Fitting a nanobody to the helices and strands of a DUF1330 protein

How do you pay for taking a surface out of water when it mixes oily side chains, charges and exposed backbone? Each asks for a different partner: snug nonpolar packing, an opposite charge, a well-aimed hydrogen bond. That is the problem posed by our target, a DUF1330 domain-containing protein from Phenylobacterium sp.

Here is the target: MMKSFVIALGAMLLTAASAMAQPAPRNYDKESVTLVQEFQIAPGKFNTFMQDYATNQRASFEIGKKVGGILGYGVSQPITRRPGEPNLYLIITFKDLASYDRSFERADQTAIAVYGSLEKAAAAGAKRSEYATLISSRLLQNLKIVN

And here is the starting nanobody: QVQLVESGGGLVQAGGSLRLSCAASGNVPPNKTVGWYRQTPGSQRELVATIKMGLLKKAGNTNYVDSVKGRFTISGDNAKNTVYLQMSSLKPEDTAVYYCNLEQRILYTYQEYDYWGQGTQVTVSS

Folding the sequences together gives this model.
């Protein structure tokens, strides 16, 4: 009499080779985007710039916060400065790169809301160019450490 | 801060084609309007075509003067900082110096800066 024994061996295979093949995940992600605009303000014109910033430029940025994806904005003077370096930094943080791109699409609407017309906005920009020269514009991708 | 260099001009028979290139170097802004203009002696520089470029748009909004619609195509390559004007069905009336322009409008201050190339001659013989 032959009795058939069926032994079910559960194979618990540890696939260490599969774990060794997987790369480690990155410890950072993209978050907001910061635009840094560096200006040279003409001698004797700093208060002129700050008056215009406090009114017209801030009105534009506040619209961008409400509908355009601006998270924050500010203006800074360098505390340390080499000869020929910019003397004013305008800093704007956007939610993402898409919000930065959309700000150009919305620029005319914002200009009309603040200045009343595109012609008046252009005139204000031309006036501003007499004493505020753009030296550099840098777009920075902010990175966040993640676990 | 930005330099523009045009190329691709020359002499071509009527009905022929040319491709102009405008290469930008230096601190090239990510959002810009690039245009082709042309000028004949004794005339003002006239717009031919523009393209609006942004970081996320691969095909920008284009605009053409009526006299070149259907014959000329403007396009851009952000990776190369280069804008092209494909000119087809060329006419003697298209003979001019062609200039590239890059315009940057500063967000929220509305200050405008523009840069011009040196120009490239296009001559269309009959």
């Amino acid at each position: 009499m032959m009795k058939s024994f069926v032994i079910a061996l559960g194979a618990m295979l540890l696939t260490a080779a599969s774990a060794m093949a997987q790369p480690a995940p990155r410890n950072y992600d993209k978050e907001s985007v910061t635009l840094v605009q560096e200006f040279q303000i003409a001698p004797g014109k700093f208060n002129t710039f700050m008056q215009d910033y406090a009114t017209n430029q801030r009105a534009s940025f506040e619209i961008g916060k409400k509908v355009g994806g601006i998270l924050g904005y500010g203006v800074s003077q360098p505390i340390t400065r080499r000869p020929g370096e910019p003397n004013l930094y305008l800093i704007i943080t956007f939610k993402d790169l898409a919000s930065y791109d959309r700000s150009f699409e919305r620029a005319d609407q914002t200009a009309i809301a603040v200045y009343g017309s595109l012609e008046k906005a252009a005139a204000a920009g031309a006036k501003r160019s007499e004493y505020a020269t753009l030296i550099s514009s840098r777009l920075l991708q902010n990175l966040k450490i993640v676990n | 801060q930005v330099q523009l260099v045009e190329s691709g001009g020359g002499l071509v028979q009527a009905g022929g084609s040319l491709r102009l290139s405008c290469a930008a170097s230096g601190n090239v802004p990510p959002n810009k309007t690039v245009g082709w203009y042309r000028q004949t002696p004794g005339s003002q520089r006239e717009l031919v075509a523009t393209i609006k470029m942004g970081l996320l748009k691969k095909a920008g909004n284009t605009n053409y003067v009526d006299s070149v619609k259907g014959r000329f195509t403007i396009s851009g390559d952000n990776a190369k900082n280069t804008v092209y004007l494909q000119m087809s069905s060329l006419k003697p009336e298209d003979t001019a110096v062609y200039y590239c322009n890059l315009e940057q409008r500063i967000l929220y201050t509305y200050q405008e800066y523009d840069y011009w190339g040196q120009g490239t001659q296009v001559t269309v013989s009959s």

Numbering runs sequentially along each chain, with no antibody scheme. Every structure is a prediction, and every outcome is computed from its modelled interface, not measured.

At the start, the binder's CDR1 and CDR2 loops meet the target helix carrying Tyr100 and Asp101, while CDR3 reaches other helices and the strand around target Leu134. A script picks the changes, and we compare each mutant with the parent, the best design so far.

We begin in CDR1 with Pro29 to Gln, and predicted affinity is higher. The proline has no steady contact, whereas glutamine lies against target Phe104. Binder Asn27 also gains contacts with target Leu134 and the Ser137 backbone, so releasing the proline's constraint may help the whole loop settle. This mutant becomes the parent.

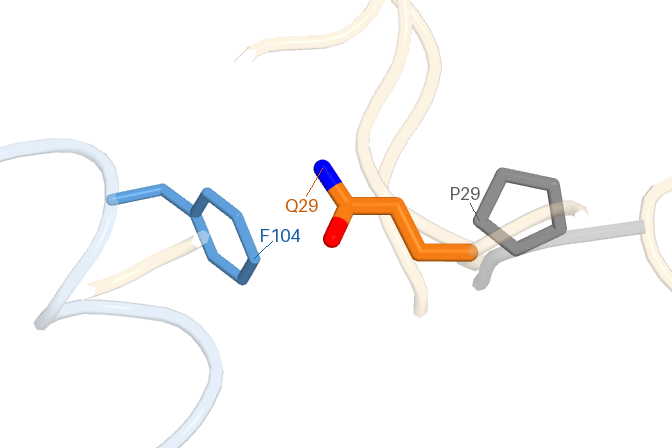
Pro29 to Gln beside target Phe104, with the old side chain gray, the new one orange and target residues blue. These views use one predicted model apiece and draw its polar contacts as dashes; only those that persist from model to model count as bonds in the text.

Now take Asn27 to Asp in CDR1 with Tyr110 to Gly in CDR3. Computed binding goes down. Aspartate keeps the bond to the target's Ser137 backbone, though it leaves Leu134. The tyrosine nestles among target Ala107, Ala111, Tyr115 and Ala121, bonding to the backbone of the first two, and glycine gives all that up. The missing ring is the likelier cause, and the parent stays.

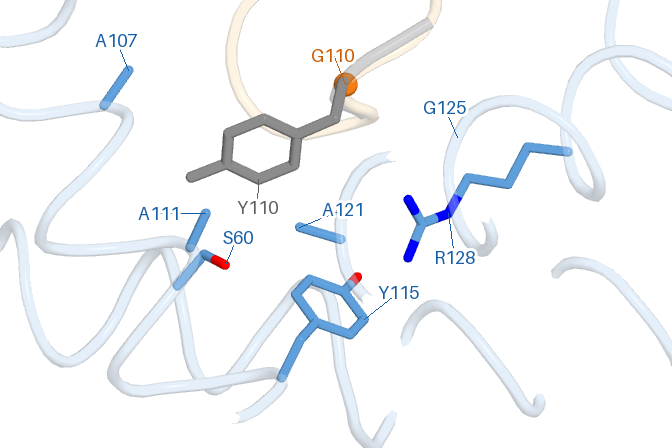
Tyr110 to Gly, with target Ala107, Ala111, Tyr115 and Ala121.

With Lys57 to Arg in CDR2, predicted binding is about the same. Lysine only grazes target Asp101 and Glu105; arginine rests against Glu105 without forming a steady salt bridge. Exchanging one positive group for another seems to add little, so we keep lysine.

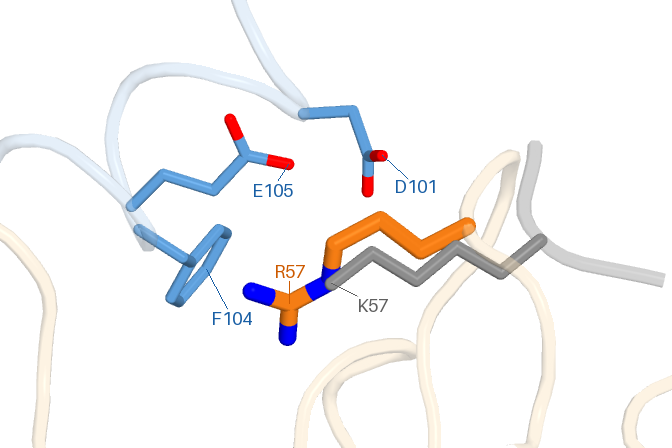
Lys57 to Arg near target Asp101 and Glu105.

Asn27 to Ser, together with Thr109 to Val in CDR3, scores below the parent. The shorter serine no longer bonds to the target's Ser137 backbone. Position 109 loses its backbone bond to target Arg128, and binder Tyr110 loses its bonds too. Valine resembles threonine in shape but lacks the hydroxyl, which may unsettle the loop. Either change could be responsible, and neither is kept.

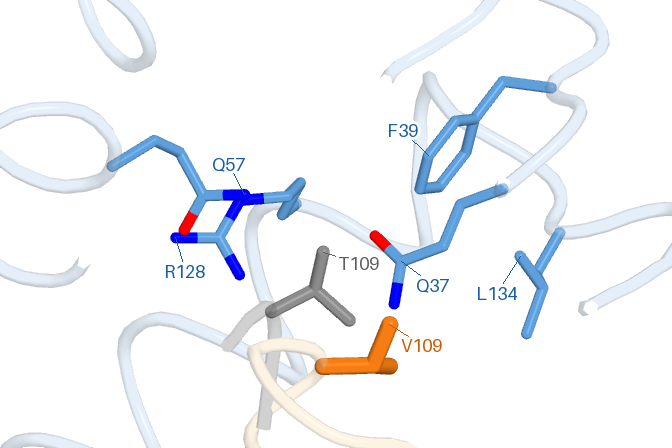
Thr109 to Val, with target Gln37, Phe39 and Arg128.

Next come Leu55 to Ile in CDR2 and Ile106 to Pro in CDR3, and predicted binding is weaker. Isoleucine still covers target Leu97 and Tyr100, and proline still meets target Leu134, so these contacts do not explain the drop. Proline may strain CDR3, since binder Tyr110 stops packing against target Ala107. We discard the pair.

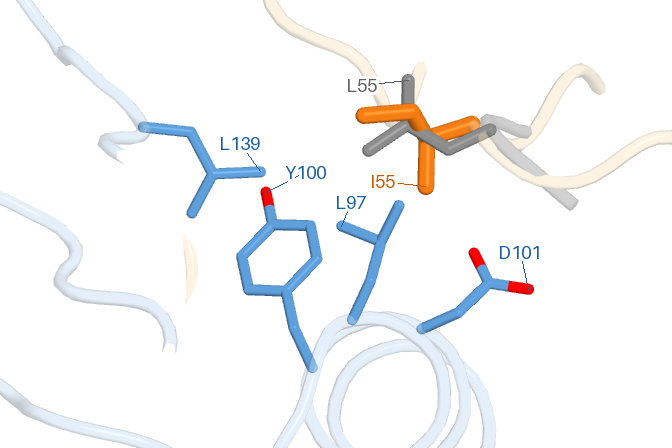
Leu55 to Ile beside target Leu97, Tyr100 and Asp101.

For Asn27 to Leu with Gln29 to Lys, predicted affinity is far lower. Leucine touches target Leu134, but its side chain cannot hydrogen bond. Lysine bonds to target Ser137 and abandons Phe104. Over in CDR3, binder Tyr110 slips from target Ala107 and Ala121, suggesting that the disturbance spreads beyond CDR1. The parent stands.

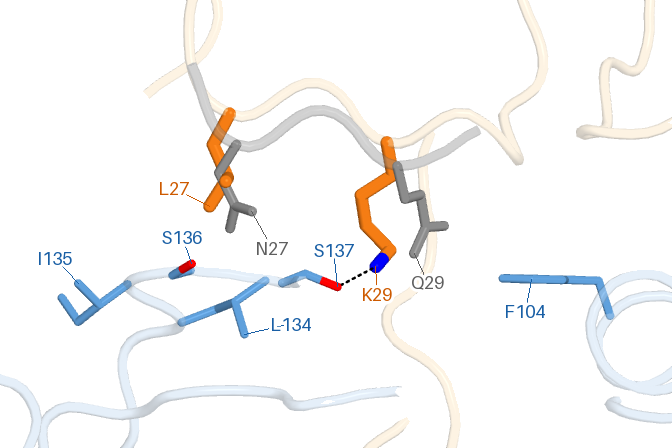
Asn27 to Leu and Gln29 to Lys, with target Phe104, Leu134 and Ser137.

Asn31 to His in CDR1 and Tyr108 to Phe in CDR3 leave computed binding essentially level. Histidine preserves the bond to target Asp101 and the contact with Phe104. Phenylalanine gives up a bond to target Ser103 but stays among Phe61, Ile70 and Phe94, adding Ile92. In such oily surroundings, the ring probably matters more than its hydroxyl. Neither change is adopted here.

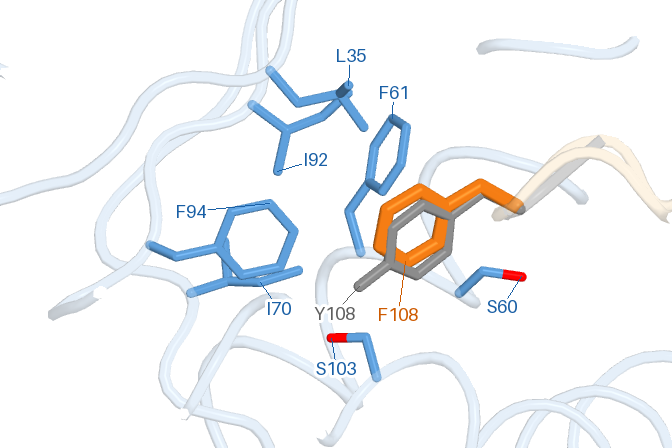
Tyr108 to Phe among target Phe61, Ile70, Ile92, Phe94 and Ser103.

The mutant with Pro30 to Thr in CDR1 and Leu56 to Phe in CDR2 outperforms the parent in silico. Proline only brushes target Tyr100, while threonine packs against it and supplies a hydrogen bond. Phenylalanine covers the same target residues as leucine, Leu97, Ala98 and Asp101, with a broader face. Binder Lys58 also gains salt bridges to target Asp101 and Glu105. We cannot divide the credit, and both changes go forward.

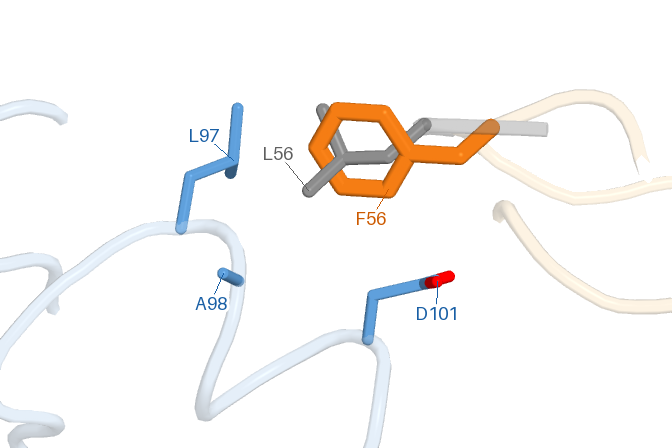
Leu56 to Phe against target Leu97, Ala98 and Asp101.

Asn31 to His returns, now with Thr109 to Ser, and predicted binding is stronger. Histidine again bonds to target Asp101 and adds packing there. Serine leaves target Phe39 but retains the backbone bond to Arg128, while binder Tyr108 gains contact with target Ser60 and Thr110. Binder Gln29 trades target Phe104 for a bond to Ser137. Losing a methyl group may let CDR3 seat better, though neither change is tested alone. This is our new parent.

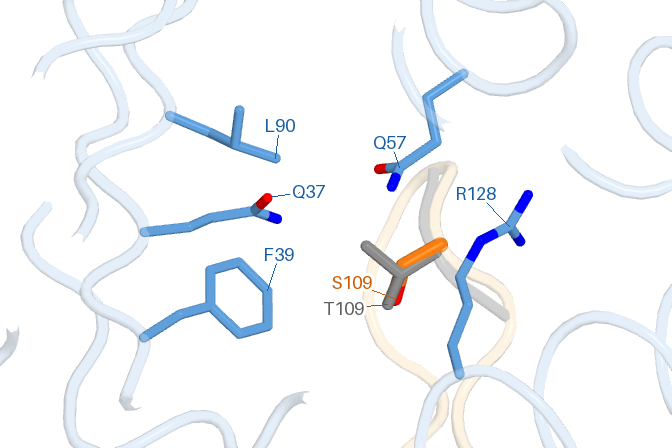
Thr109 to Ser, with target Gln37, Phe39 and Arg128.

Gly54 to Ser in CDR2 with Tyr113 to Ser in CDR3 scores about even with that parent. Ser54 hardly reaches target Asp101. Position 113 loses its packing and backbone bond at target Leu134, but binder Asn27 picks up a bond to that backbone, perhaps compensating. We keep neither change.

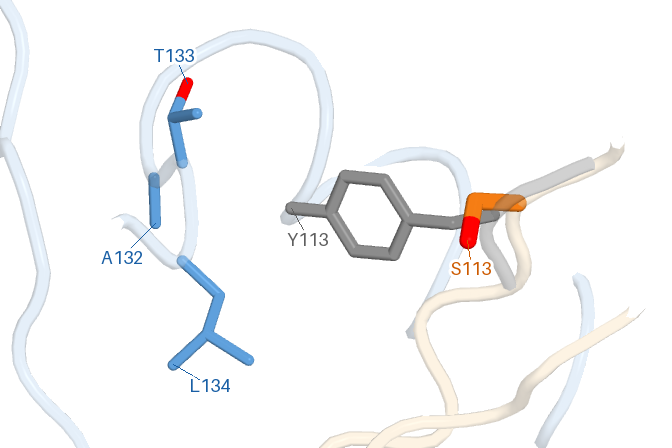
Tyr113 to Ser beside target Ala132, Thr133 and Leu134.

What about Gly54 to Ser alone? Predicted affinity holds steady. Glycine has no lasting contact, and serine merely skims target Asp101. So the previous mutant probably hides no gain here that offsets losing the tyrosine. Glycine stays.

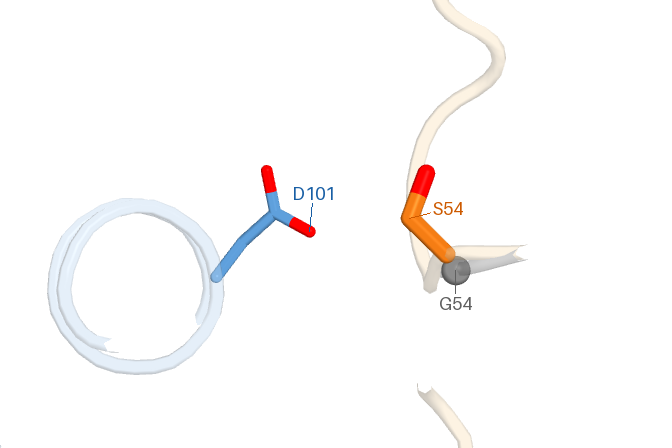
Gly54 to Ser near target Asp101.

Lys32 to Pro, in CDR1, makes little difference to computed binding. Neither residue engages the target, and although binder Lys58 loses its salt bridge to target Asp101, the loop seems to tolerate proline. The parent is unchanged.

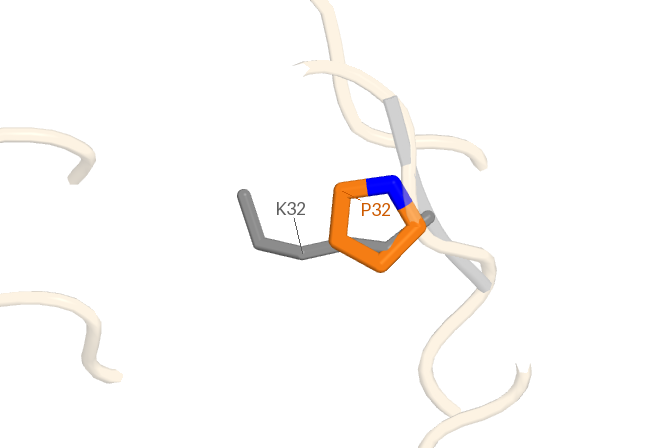
Lys32 to Pro, with no target residue close enough to draw.

With Glu103 to Tyr in CDR3, the mutant performs like the parent in silico. Neither the acid nor the ring finds a target partner, and binder Gln29 loses its bond to target Ser137 at no evident cost. We retain glutamate.

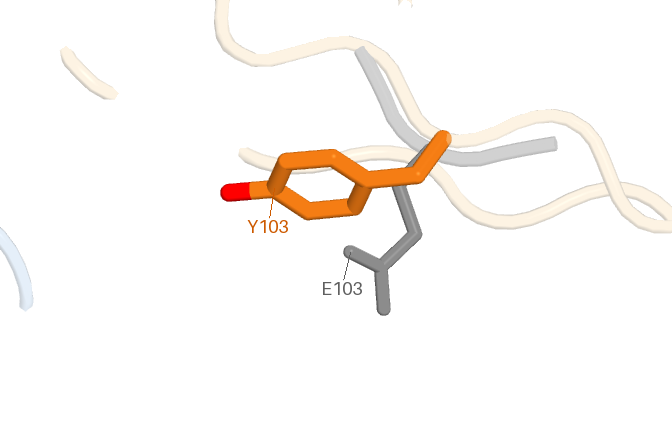
Glu103 to Tyr, with no target residue within drawing range.

Asp114 to Glu, also in CDR3, leaves predicted affinity where it is. The charge is conserved, and the longer side chain still makes no steady contact. Aspartate remains.

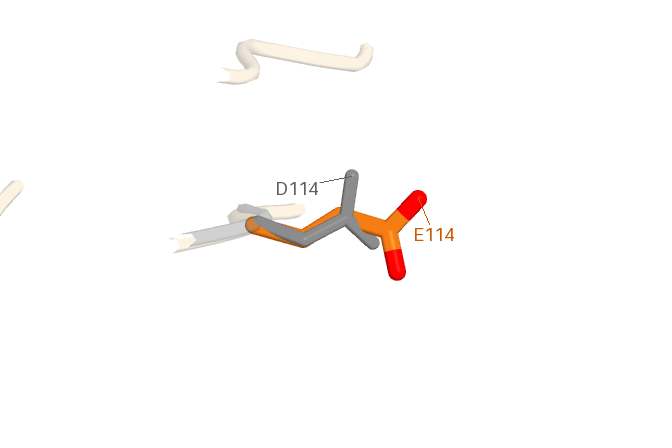
Asp114 to Glu, with no target residue near enough to show.

Combine Lys32 to Pro with Tyr113 to Ser, and computed binding barely moves. Position 32 stays out of contact, and position 113 again releases target Leu134. CDR1 also loses its bonds to target Ser137, while binder Ile106 gains packing on target Phe39. Tyr113 looks dispensable, but the pair is not adopted.

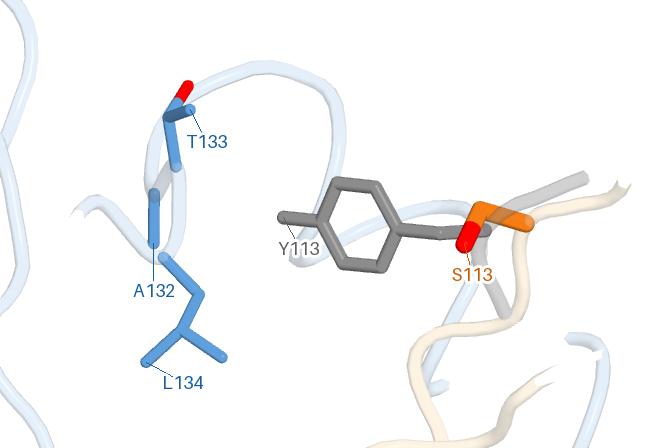
Tyr113 to Ser along target Ala132, Thr133 and Leu134.

Tyr110 to Phe with Glu112 to Asp, both in CDR3, underperforms the parent by a wide margin in silico. Phenylalanine still packs against target Ala111, Tyr115 and Ala121, but without a hydroxyl it cannot bond to the backbone of Ala107 and Ala111. Position 112 loses only a glancing touch on target Ala122. That points to the hydroxyl, although the pair does not isolate it. The parent stays.

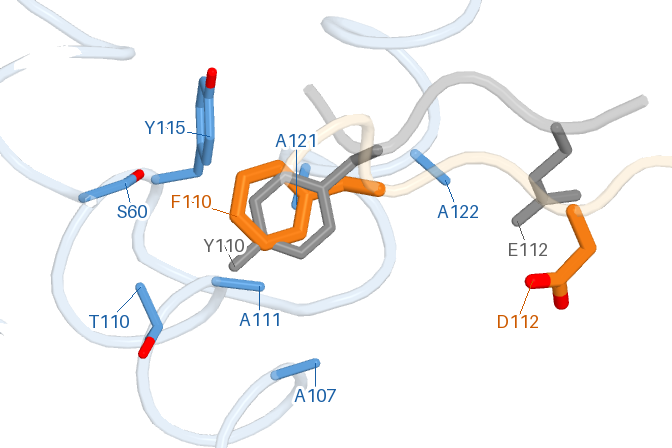
Tyr110 to Phe and Glu112 to Asp, with target Ala107, Ala111, Tyr115, Ala121 and Ala122.

Lys32 to Pro with Gly54 to Ser gives much the same predicted binding, as each does alone. Proline touches nothing on the target, and serine just grazes its Asp101. Binder Asn27 lets go of target Ser136 and Ser137 without an apparent penalty. Neither change is carried forward.

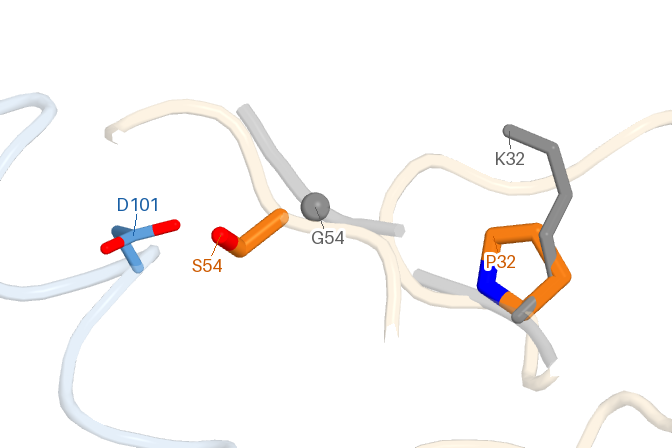
Gly54 to Ser and Lys32 to Pro, with target Asp101.

The best design therefore carries Pro29 to Gln, Pro30 to Thr, Asn31 to His, Leu56 to Phe and Thr109 to Ser. It scores far above the start, with a confidently predicted interface.

Its sequence is: QVQLVESGGGLVQAGGSLRLSCAASGNVQTHKTVGWYRQTPGSQRELVATIKMGLFKKAGNTNYVDSVKGRFTISGDNAKNTVYLQMSSLKPEDTAVYYCNLEQRILYSYQEYDYWGQGTQVTVSS

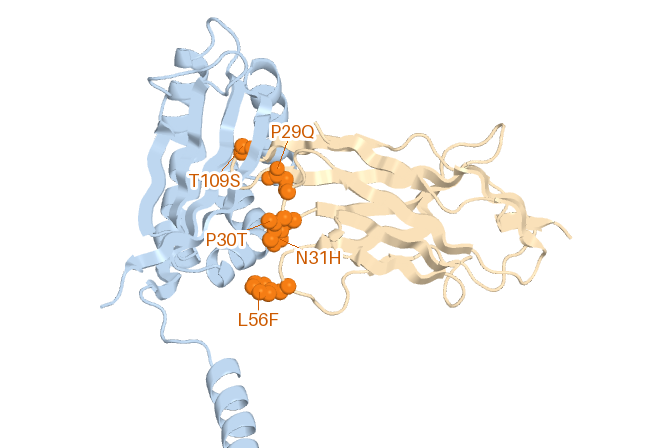
The final complex, with the target pale blue, the binder pale orange and side chains that differ from the start as orange spheres.

So what does this target want? The predictions favor aromatic anchors in CDR3. Binder position 108 takes tyrosine or phenylalanine against target Phe61 and Ile70, while position 110 appears to need tyrosine, a ring with a hydroxyl that reaches the helix backbone. Every mutant with weaker predicted binding loses some contact between position 110 and target Ala107. Between the anchors, the favored design has a small, polar serine.

Along the target helix from Leu97 to Glu105, the predictions favor hydrogen-bonding side chains at binder positions 30 and 31, hydrophobic ones at 55 and 56, and a positive Lys58 facing the acids. Glutamine outperforms proline at 29, and asparagine is the safest choice at 27, beside the target's strand. The changes tried at binder positions 32, 54, 57, 103, 113 and 114 matter little. Above all, the predictions advise against stripping the ring or hydroxyl from binder Tyr110, and, more tentatively because they come in pairs, against replacing Asn27 or placing lysine at 29, proline at 106 or valine at 109.